The target, a RelE/ParE family toxin of a type II toxin-antitoxin system from Pseudomonadota, has the sequence: MTTAKVIFGPEVDAAMVRLIDFVSVDEIPDVVHFLEQVQTRLVKALATFPQSGAPFQGDVRMFAVSGYTFLYEYHAPTNEVHILSMIAPGQDWR

The starting binder, a nanobody (VHH), has the sequence: EVQLLESGGGLVQPGGSLRLSCAASGRTSSIKSMGWFRQAPGKGREFVATISWSIGLTYYGDSVKGRFTISRDNSKNTAYLQMNSLRAEDTAVYYCAASSLLFQRRLSEEDVDYWGQGTQVTVSS

Co-folded model of the target and the binder:
Amino acid sequence: MTTAKVIFGPEVDAAMVRLIDFVSVDEIPDVVHFLEQVQTRLVKALATFPQSGAPFQGDVRMFAVSGYTFLYEYHAPTNEVHILSMIAPGQDWR
Amino acid sequence: EVQLLESGGGLVQPGGSLRLSCAASGRTSSIKSMGWFRQAPGKGREFVATISWSIGLTYYGDSVKGRFTISRDNSKNTAYLQMNSLRAEDTAVYYCAASSLLFQRRLSEEDVDYWGQGTQVTVSS
């Protein structure tokens, strides 16, 4: 047993796509590169250490990448990390 | 479960063109990016191209940049690879690949969740 499968939920994907929608066409490559880096860092961290995030509420944990906070759950029987939401810097997440 | 079905391979002369198709079926909502790899005889698989499914951004391997174009038709869950100016070194089995990760500039083999069966492309004078 080595690494967990990290699965990005539809609300997280939608939030990331909205970041692209807020920028000009010339800025899209930079935003996509940033999102790829965020995705990679999140996957590498949580695939290896699924319970490294701080407790949030119930079974939900928090993990921060590049100023964004990701809420997730770890499902041990399937060895899966389910990323549930993404919270922007300065956004109220309570 | 997702199934990927390639078509459009064949024999072509150097300088010619082919268009490959990859139709996805099954639980296609899990597909967030698609791409193509190729494997020449006696070699490992080589990345060819990728496209992010919902936003349409494309990336190409250095050996095909400027000659190949990847595109998609979301209504048909199909990706296409237009191959122009074909050369003998383009001879390979071409594999369609799909990933559940949305932001993939270069699709790595370890991030591929689904593979097609492959279609042969032969460039011969």
């Amino acid at each position: 047993m080595t690494t967990a499968k990290v699965i990005f939920g539809p609300e997280v994907d939608a939030a990331m796509v909205r970041l692209i929608d807020f920028v000009s066409v010339d800025e899209i490559p930079d935003v996509v590169h940033f999102l790829e880096q965020v995705q990679t860092r999140l996957v590498k961290a949580l695939a290896t250490f699924p319970q490294s995030g701080a407790p949030f509420q119930g079974d939900v944990r928090m993990f921060a990448v590049s100023g964004y906070t990701f809420l997730y759950e770890y499902h041990a029987p399937t060895n899966e990390v389910h990323i549930l939401s993404m919270i922007a810097p300065g956004q109220d997440w309570r | 479960e997702v199934q990927l079905l390639e078509s459009g391979g064949g024999l072509v002369q150097p300088g010619g063109s082919l268009r490959l198709s990859c139709a996805a079926s099954g639980r296609t909502s899990s597909i967030k990016s698609m791409g193509w790899f190729r494997q020449a005889p006696g070699k490992g698989r080589e990345f060819v191209a990728t496209i992010s499914w919902s936003i349409g951004l494309t990336y190409y391997g250095d050996s095909v940049k400027g000659r190949f174009t990847i595109s998609r038709d979301n209504s048909k869950n199909t990706a296409y690879l237009q191959m122009n100016s074909l050369r003998a070194e383009d001879t390979a089995v071409y594999y369609c690949a799909a990933s559940s990760l949305l932001f993939q500039r270069r699709l790595s083999e370890e991030d591929v969740d689904y593979w097609g069966q492959g279609t042969q492309v032969t460039v011969s004078s």

The site combines a target strand bearing Lys5 and Phe8 with a helical surface that mixes nonpolar residues, such as Met16 and Val32, with polar ones. In the nanobody's CDR1, Lys32 forms a salt bridge with target Asp13, and in CDR2, Leu57 rests on target Val32. CDR3 gathers Leu101, Leu102 and Phe103 around target Gln39, while its Arg105 and Asp113 pair with target Glu36 and Lys5, respectively. Numbering is sequential along each chain and follows no antibody scheme. All structures and binding changes here are computed rather than measured, reflecting how a structure prediction model judges each candidate's interface.

The first candidate carries Ser100→Thr in CDR3 and is predicted to strengthen binding. Serine only grazes target Lys5, whereas threonine also brushes Val6 and Phe8. Elsewhere, binder Arg27 gains a salt bridge with target Glu80, and binder Lys32 replaces Leu101 against target Phe8. Threonine's own contacts are light, so its added methyl group may act by adjusting how the loops sit. The edit is carried forward.

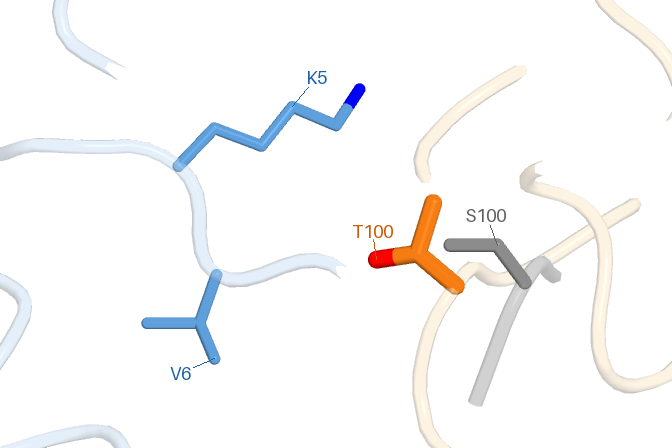
Ser100→Thr near target Lys5 and Val6, with the old side chain gray, the new one orange and target residues blue. In every panel, a dashed line is a polar contact in that particular model; the text follows the consensus of the predictions, so the two can differ.

Phe103→Gly, also in CDR3, is computed to be strongly unfavorable relative to the best design so far. Phenylalanine lies against target Met16, Leu35, Glu36 and Gln39, and without it the model cannot place the nanobody reliably. Glycine probably both uncovers this surface and loosens the loop. Phenylalanine stays.

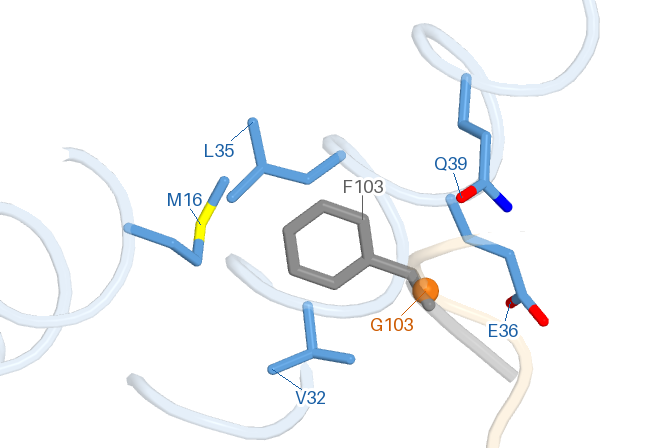
Phe103→Gly laid onto the earlier design's pose, with target Met16, Val32, Leu35, Glu36 and Gln39.

The nearby edit Leu101→Tyr is predicted to weaken binding and is dropped. Leucine packs against target Gln39, and a longer, rigid aromatic side chain may fit that space poorly. The candidate has no dependable bound structure with which to check this reading.

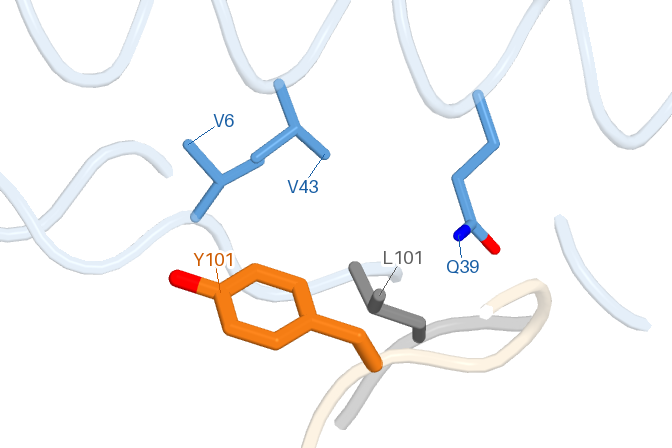
Leu101→Tyr beside target Val6, Gln39 and Val43.

Combining Lys32→Arg in CDR1 with Ile55→Tyr and Leu57→Tyr in CDR2 is computed to be unfavorable. In the best design so far, the lysine bonds to target Asp13 and the Phe8 backbone, the isoleucine covers target Val17 and Ile20, and the leucine meets target Ile28. Each replacement is larger, so crowding is plausible, but the new arrangement is uncertain and no edit can be singled out. None is kept.

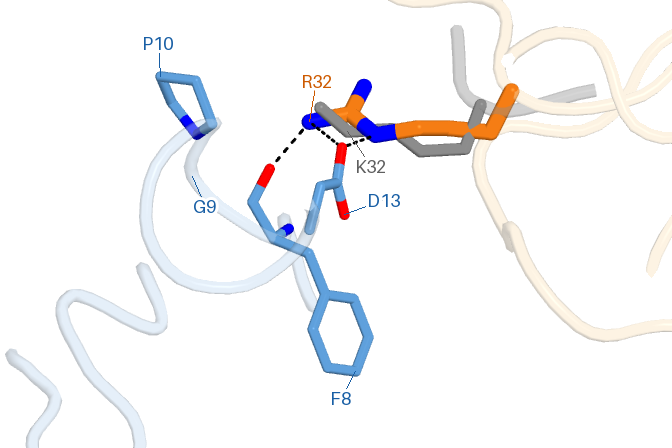
Lys32→Arg with target Phe8, Gly9, Pro10 and Asp13.

The next candidate joins Ser54→Lys and Leu57→Pro in CDR2 to Asp113→Asn in CDR3, and is predicted to weaken binding greatly. The original residues contact target Asp13, Ile28 and Lys5, respectively, and their replacements cannot be positioned with confidence. Asparagine lacks the charge for the salt bridge, proline restricts the backbone, and lysine needs more room than serine. Any of these could contribute, and the set is discarded.

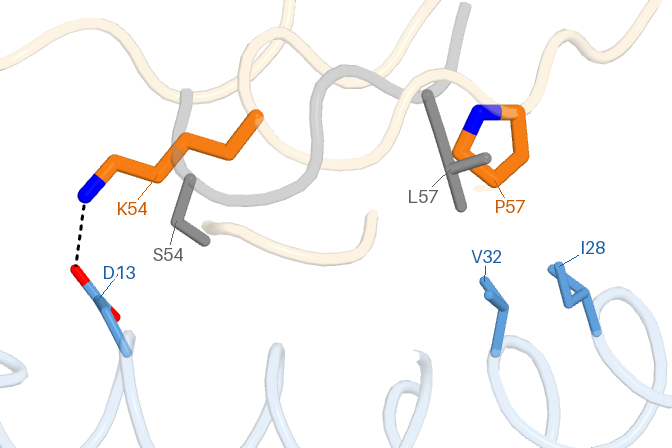
Ser54→Lys and Leu57→Pro near target Asp13, Ile28 and Val32.

With Ser54→Gly in CDR2 and Tyr114→Phe in CDR3, predicted binding is weaker, and neither edit is retained. The serine sits against target Asp13, while the tyrosine has no persistent partner on the target. Lost packing or a more flexible CDR2 could be responsible, but the modelled complex is unreliable and an indirect role for the tyrosine hydroxyl remains possible.

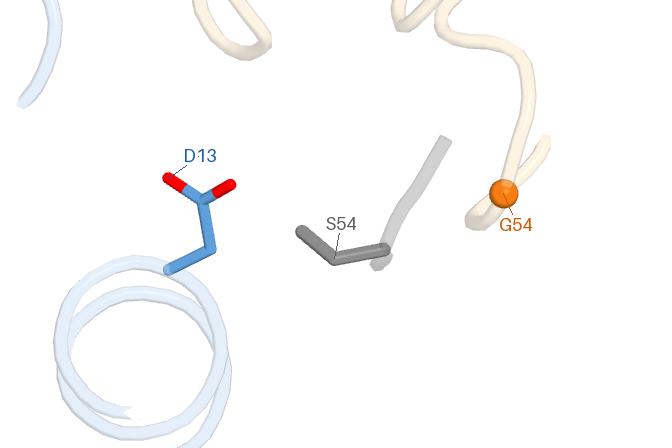
Ser54→Gly beside target Asp13.

Phe103→Ile is computed to be favorable and joins the best design so far. Isoleucine preserves the packing against target Leu35 and Glu36 and the backbone hydrogen bond to Gln39, and it reaches Val32 in place of Met16. Binder Leu102 also gains contact with target Val12. A smaller side chain that is still hydrophobic may allow its neighbor to settle more closely.

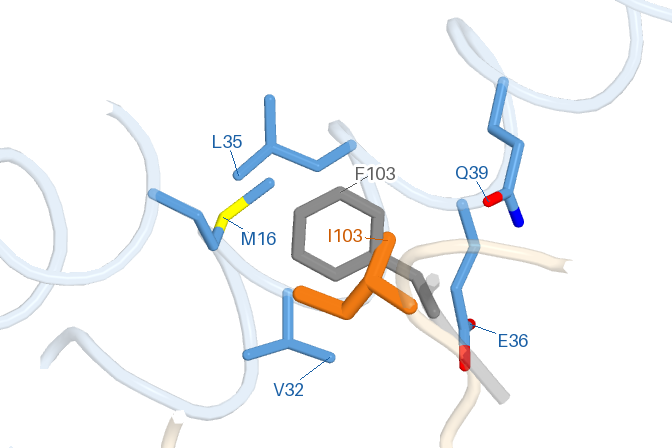
Phe103→Ile among target Met16, Val32, Leu35, Glu36 and Gln39.

Together, the CDR3 edits Thr100→Leu, Leu102→Arg and Asp113→Leu are predicted to weaken binding sharply. Binder Leu102 occupies a nonpolar patch formed by target Phe8, Val12 and Met16, where burying arginine would probably be costly. The other edits alter residues that lie against target Lys5 and remove the charge that pairs with it. No credible bound arrangement emerges to separate these effects, and the candidate is set aside.

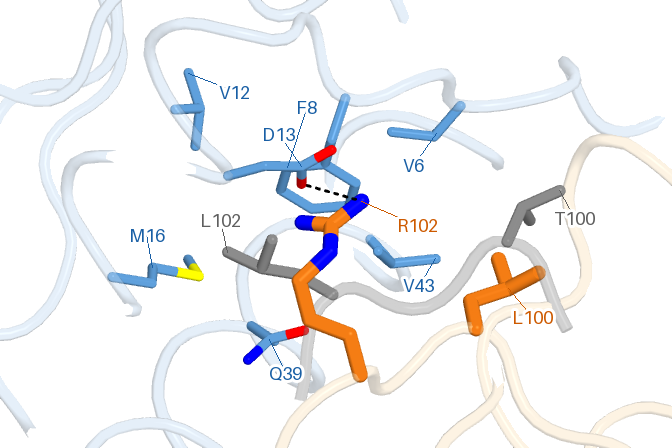
Leu102→Arg and Thr100→Leu with target Val6, Phe8, Val12, Met16 and Gln39.

A candidate bearing Leu101→Ile, Leu102→Glu and Gln104→Pro in the same loop is computed to be highly unfavorable and is not adopted. Its placement is unresolved, but glutamate would bring a charge to the nonpolar patch around target Val12. Poor results with either charge suggest that binder position 102 needs a hydrophobic residue, although accompanying edits, here beside target Gln39 and Glu36, confound both comparisons.

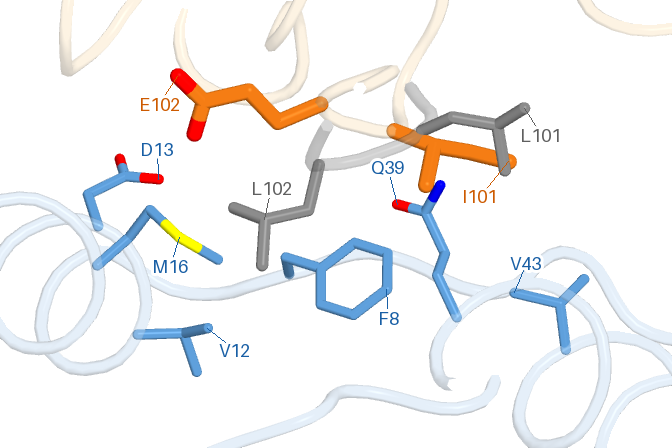
Leu102→Glu and Leu101→Ile superimposed on the earlier design's pose, with target Phe8, Val12, Met16 and Gln39.

Pairing Ser52→Ile in CDR2 with Leu102→Phe in CDR3 is predicted to strengthen binding, and both are kept. Phenylalanine retains leucine's contacts with target Phe8, Val12 and Met16 and now packs against Gln39 as well as bonding to it through the backbone. The ring may fill this patch more fully, though binder Ile52, which skims target Val32, could share the credit. Binder Gln104 moves against that valine, while binder Ile103 loses its close packing and its hydrogen bond.

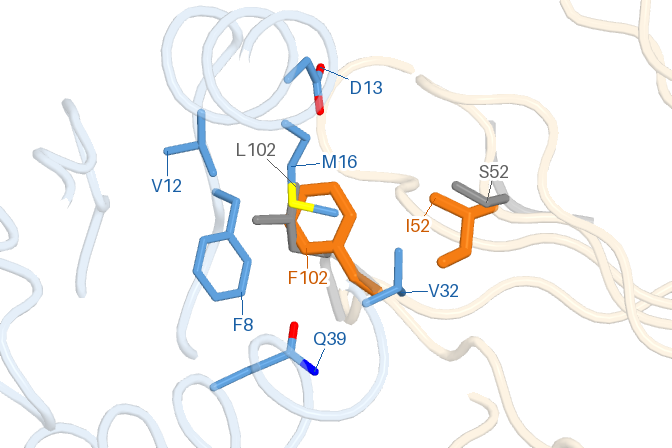
Leu102→Phe and Ser52→Ile with target Phe8, Val12, Met16, Val32 and Gln39.

For Ile103→Lys, the computed effect is strongly unfavorable, so isoleucine remains. By now the isoleucine makes only glancing contact with target Glu36 and Gln39, which does not explain so large a loss. The lysine candidate has no trustworthy pose, but a charge may be poorly tolerated so close to the hydrophobic center of the interface.

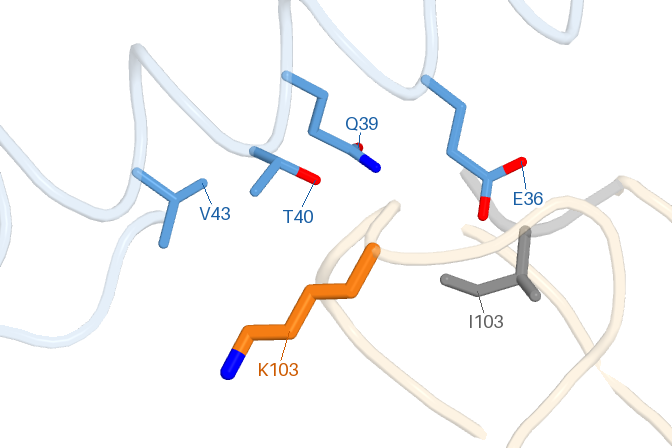
Ile103→Lys laid onto the earlier design's pose, near target Glu36, Gln39, Thr40 and Val43.

Ser30→Ile and Ile31→Val in CDR1, made with Arg105→Ser in CDR3, are computed to be favorable and are all carried forward. Binder residue 30 lies on target Ile7 before and after, and isoleucine plausibly suits that nonpolar partner better. Binder residue 31 makes no lasting contact in either form. Serine gives up arginine's salt bridge with target Glu36 without finding a steady partner, so that bridge appears dispensable, although the source of the gain is not isolated.

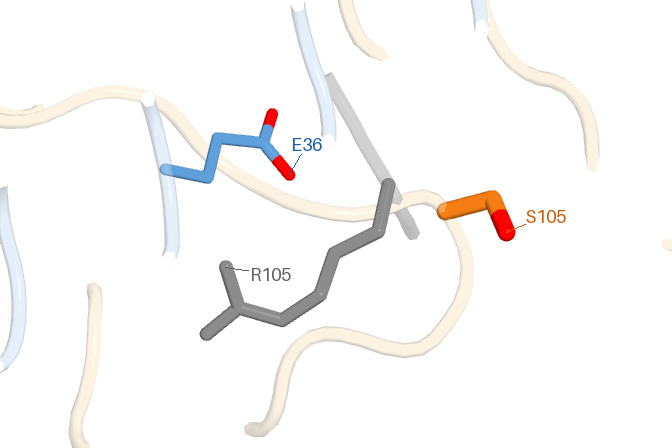
Arg105→Ser beside target Glu36.

The consecutive CDR2 edits Leu57→Ile, Thr58→Ala and Tyr59→Gly are predicted to strengthen binding, and this candidate becomes the best design so far. Isoleucine packs against target Ile28, which leucine had come to touch only lightly. Binder position 58 remains out of steady contact, and glycine gives up tyrosine's faint contact with target Val32. Binder Gln104 also gains a backbone hydrogen bond to target Glu36, suggesting that the edits jointly help both loops sit against the helical surface.

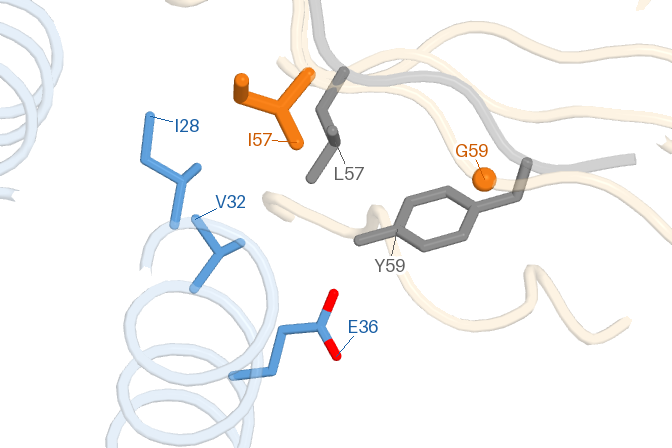
Leu57→Ile and Tyr59→Gly with target Ile28, Val32 and Glu36.

In CDR3, Ile103→Asp is predicted to weaken binding severely and is rejected. Isoleucine still only skims target Glu36 and Gln39, and the new complex is too uncertain to interpret. Aspartate could repel the glutamate, but since lysine also fares badly, the cost of partly burying either charge seems the likelier explanation.

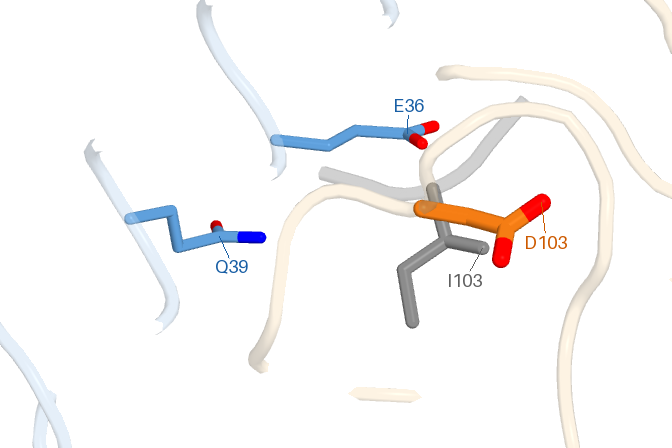
Ile103→Asp overlaid on the earlier design's pose, with target Glu36 and Gln39.

Lys32→Gly in CDR1 leaves predicted binding essentially unchanged and is not taken up. Glycine loses the salt bridge with target Asp13, the hydrogen bond to the Phe8 backbone and the packing on both. Meanwhile, binder Thr100 bonds to the backbone of target Val6 and meets Ile7, and binder Ile57 reaches target Val32. These gains may offset the loss, a reminder that a well-connected residue need not be essential.

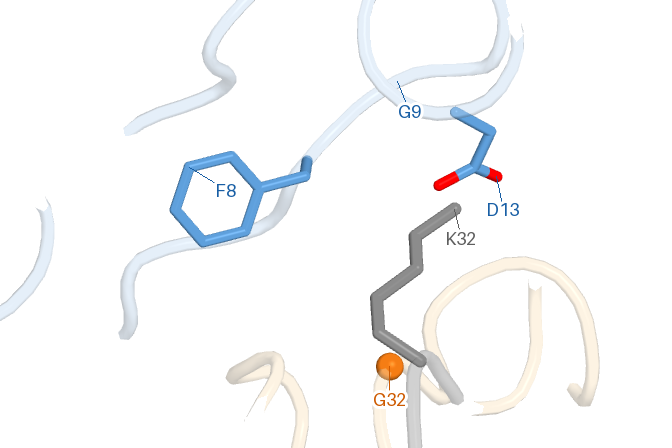
Lys32→Gly near target Phe8, Gly9 and Asp13.

On its own, Gln104→Pro is computed to be about neutral, and glutamine is retained. Proline packs against target Val32 and Glu36 but lacks glutamine's backbone hydrogen bond to the latter. Binder Ser105 also loses the hydrogen bonds it has by now formed with that glutamate, and binder Ile57 leaves target Ile28. The new packing may compensate. This tolerance suggests that proline is not the main problem in the earlier candidate containing Leu102→Glu, although the surrounding sequence has since changed.

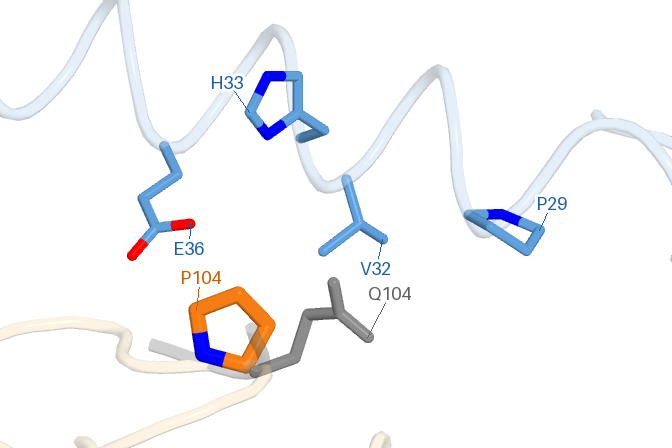
Gln104→Pro with target Pro29, Val32, His33 and Glu36.

Making Ser105→Gln and Tyr114→Leu together in CDR3 is predicted to weaken binding, and neither is kept. Glutamine maintains the backbone hydrogen bond to target Glu36 but trades serine's side-chain bond to that residue for one to His33. Leucine loses tyrosine's marginal contact with target Lys5. A short hydroxyl side chain may suit the glutamate better, but either edit could account for the decline.

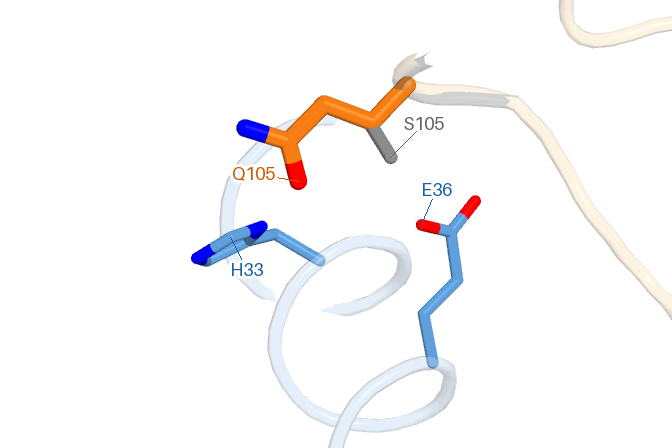
Ser105→Gln beside target His33 and Glu36.

Ile103→Asn is computed to be unfavorable, leaving the best design so far in place. Isoleucine brushes target Glu36 and Gln39 and asparagine only Glu36, a difference too small to explain the result. Because the side chains are similar in size, the loss points toward a preference for a nonpolar side chain, consistent with the glycine, lysine and aspartate results.

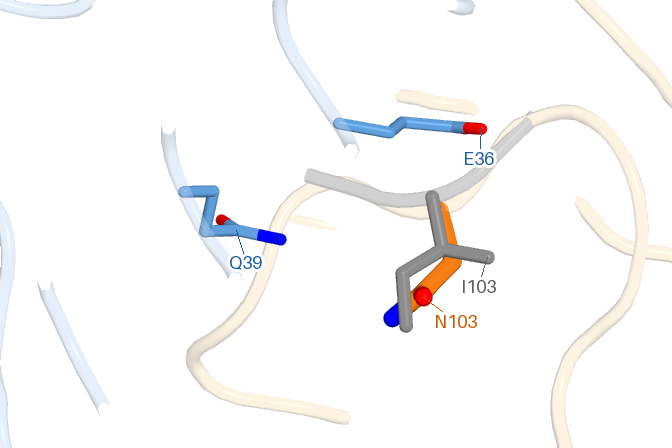
Ile103→Asn near target Glu36 and Gln39.

The best design overall is the candidate completed by Leu57→Ile, Thr58→Ala and Tyr59→Gly. It is predicted to bind far more strongly than the starting nanobody, through a confidently modelled interface, and has the sequence: EVQLLESGGGLVQPGGSLRLSCAASGRTSIVKSMGWFRQAPGKGREFVATIIWSIGIAGYGDSVKGRFTISRDNSKNTAYLQMNSLRAEDTAVYYCAASTLFIQSRLSEEDVDYWGQGTQVTVSS

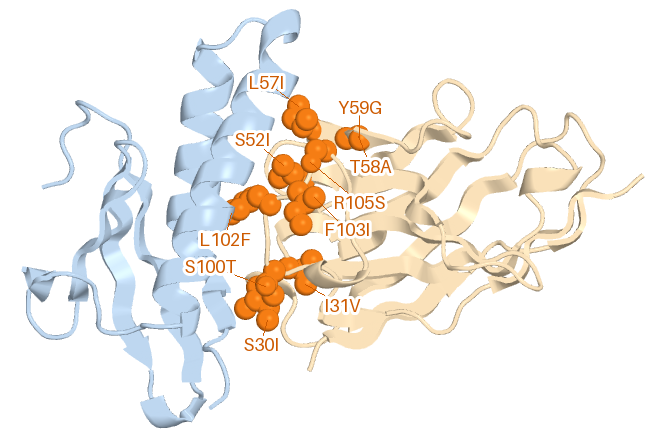
The whole final complex, with the target pale blue, the binder pale orange and the side chains that differ from the start as orange spheres.

The predictions favor a binder centered on a large hydrophobic residue at position 102, where phenylalanine covers target Phe8, Val12 and Met16 and bonds through its backbone to Gln39. Beside it, they prefer threonine to serine at binder position 100, leucine to tyrosine at 101, and isoleucine at 103. Binder isoleucines at 30, 55 and 57 extend the nonpolar contact to target Ile7, the Met16, Val17 and Ile20 cluster, and Ile28, respectively. Around this core, binder Ser105 and the Gln104 backbone form hydrogen bonds with target Glu36, binder Ser54 rests on target Asp13, and binder Arg27, Lys32 and Asp113 pair with target Glu80, Asp13 and Lys5. Most of these outer contacts are not tested singly, and binder Lys32 and Gln104 each accept a replacement at no clear computed cost. The predictions argue most directly against glycine, asparagine or a charge at binder position 103 and, with the caution that combined edits require, against a charge at 102, tyrosines at 55 and 57, and loss of the acidic side chain at 113.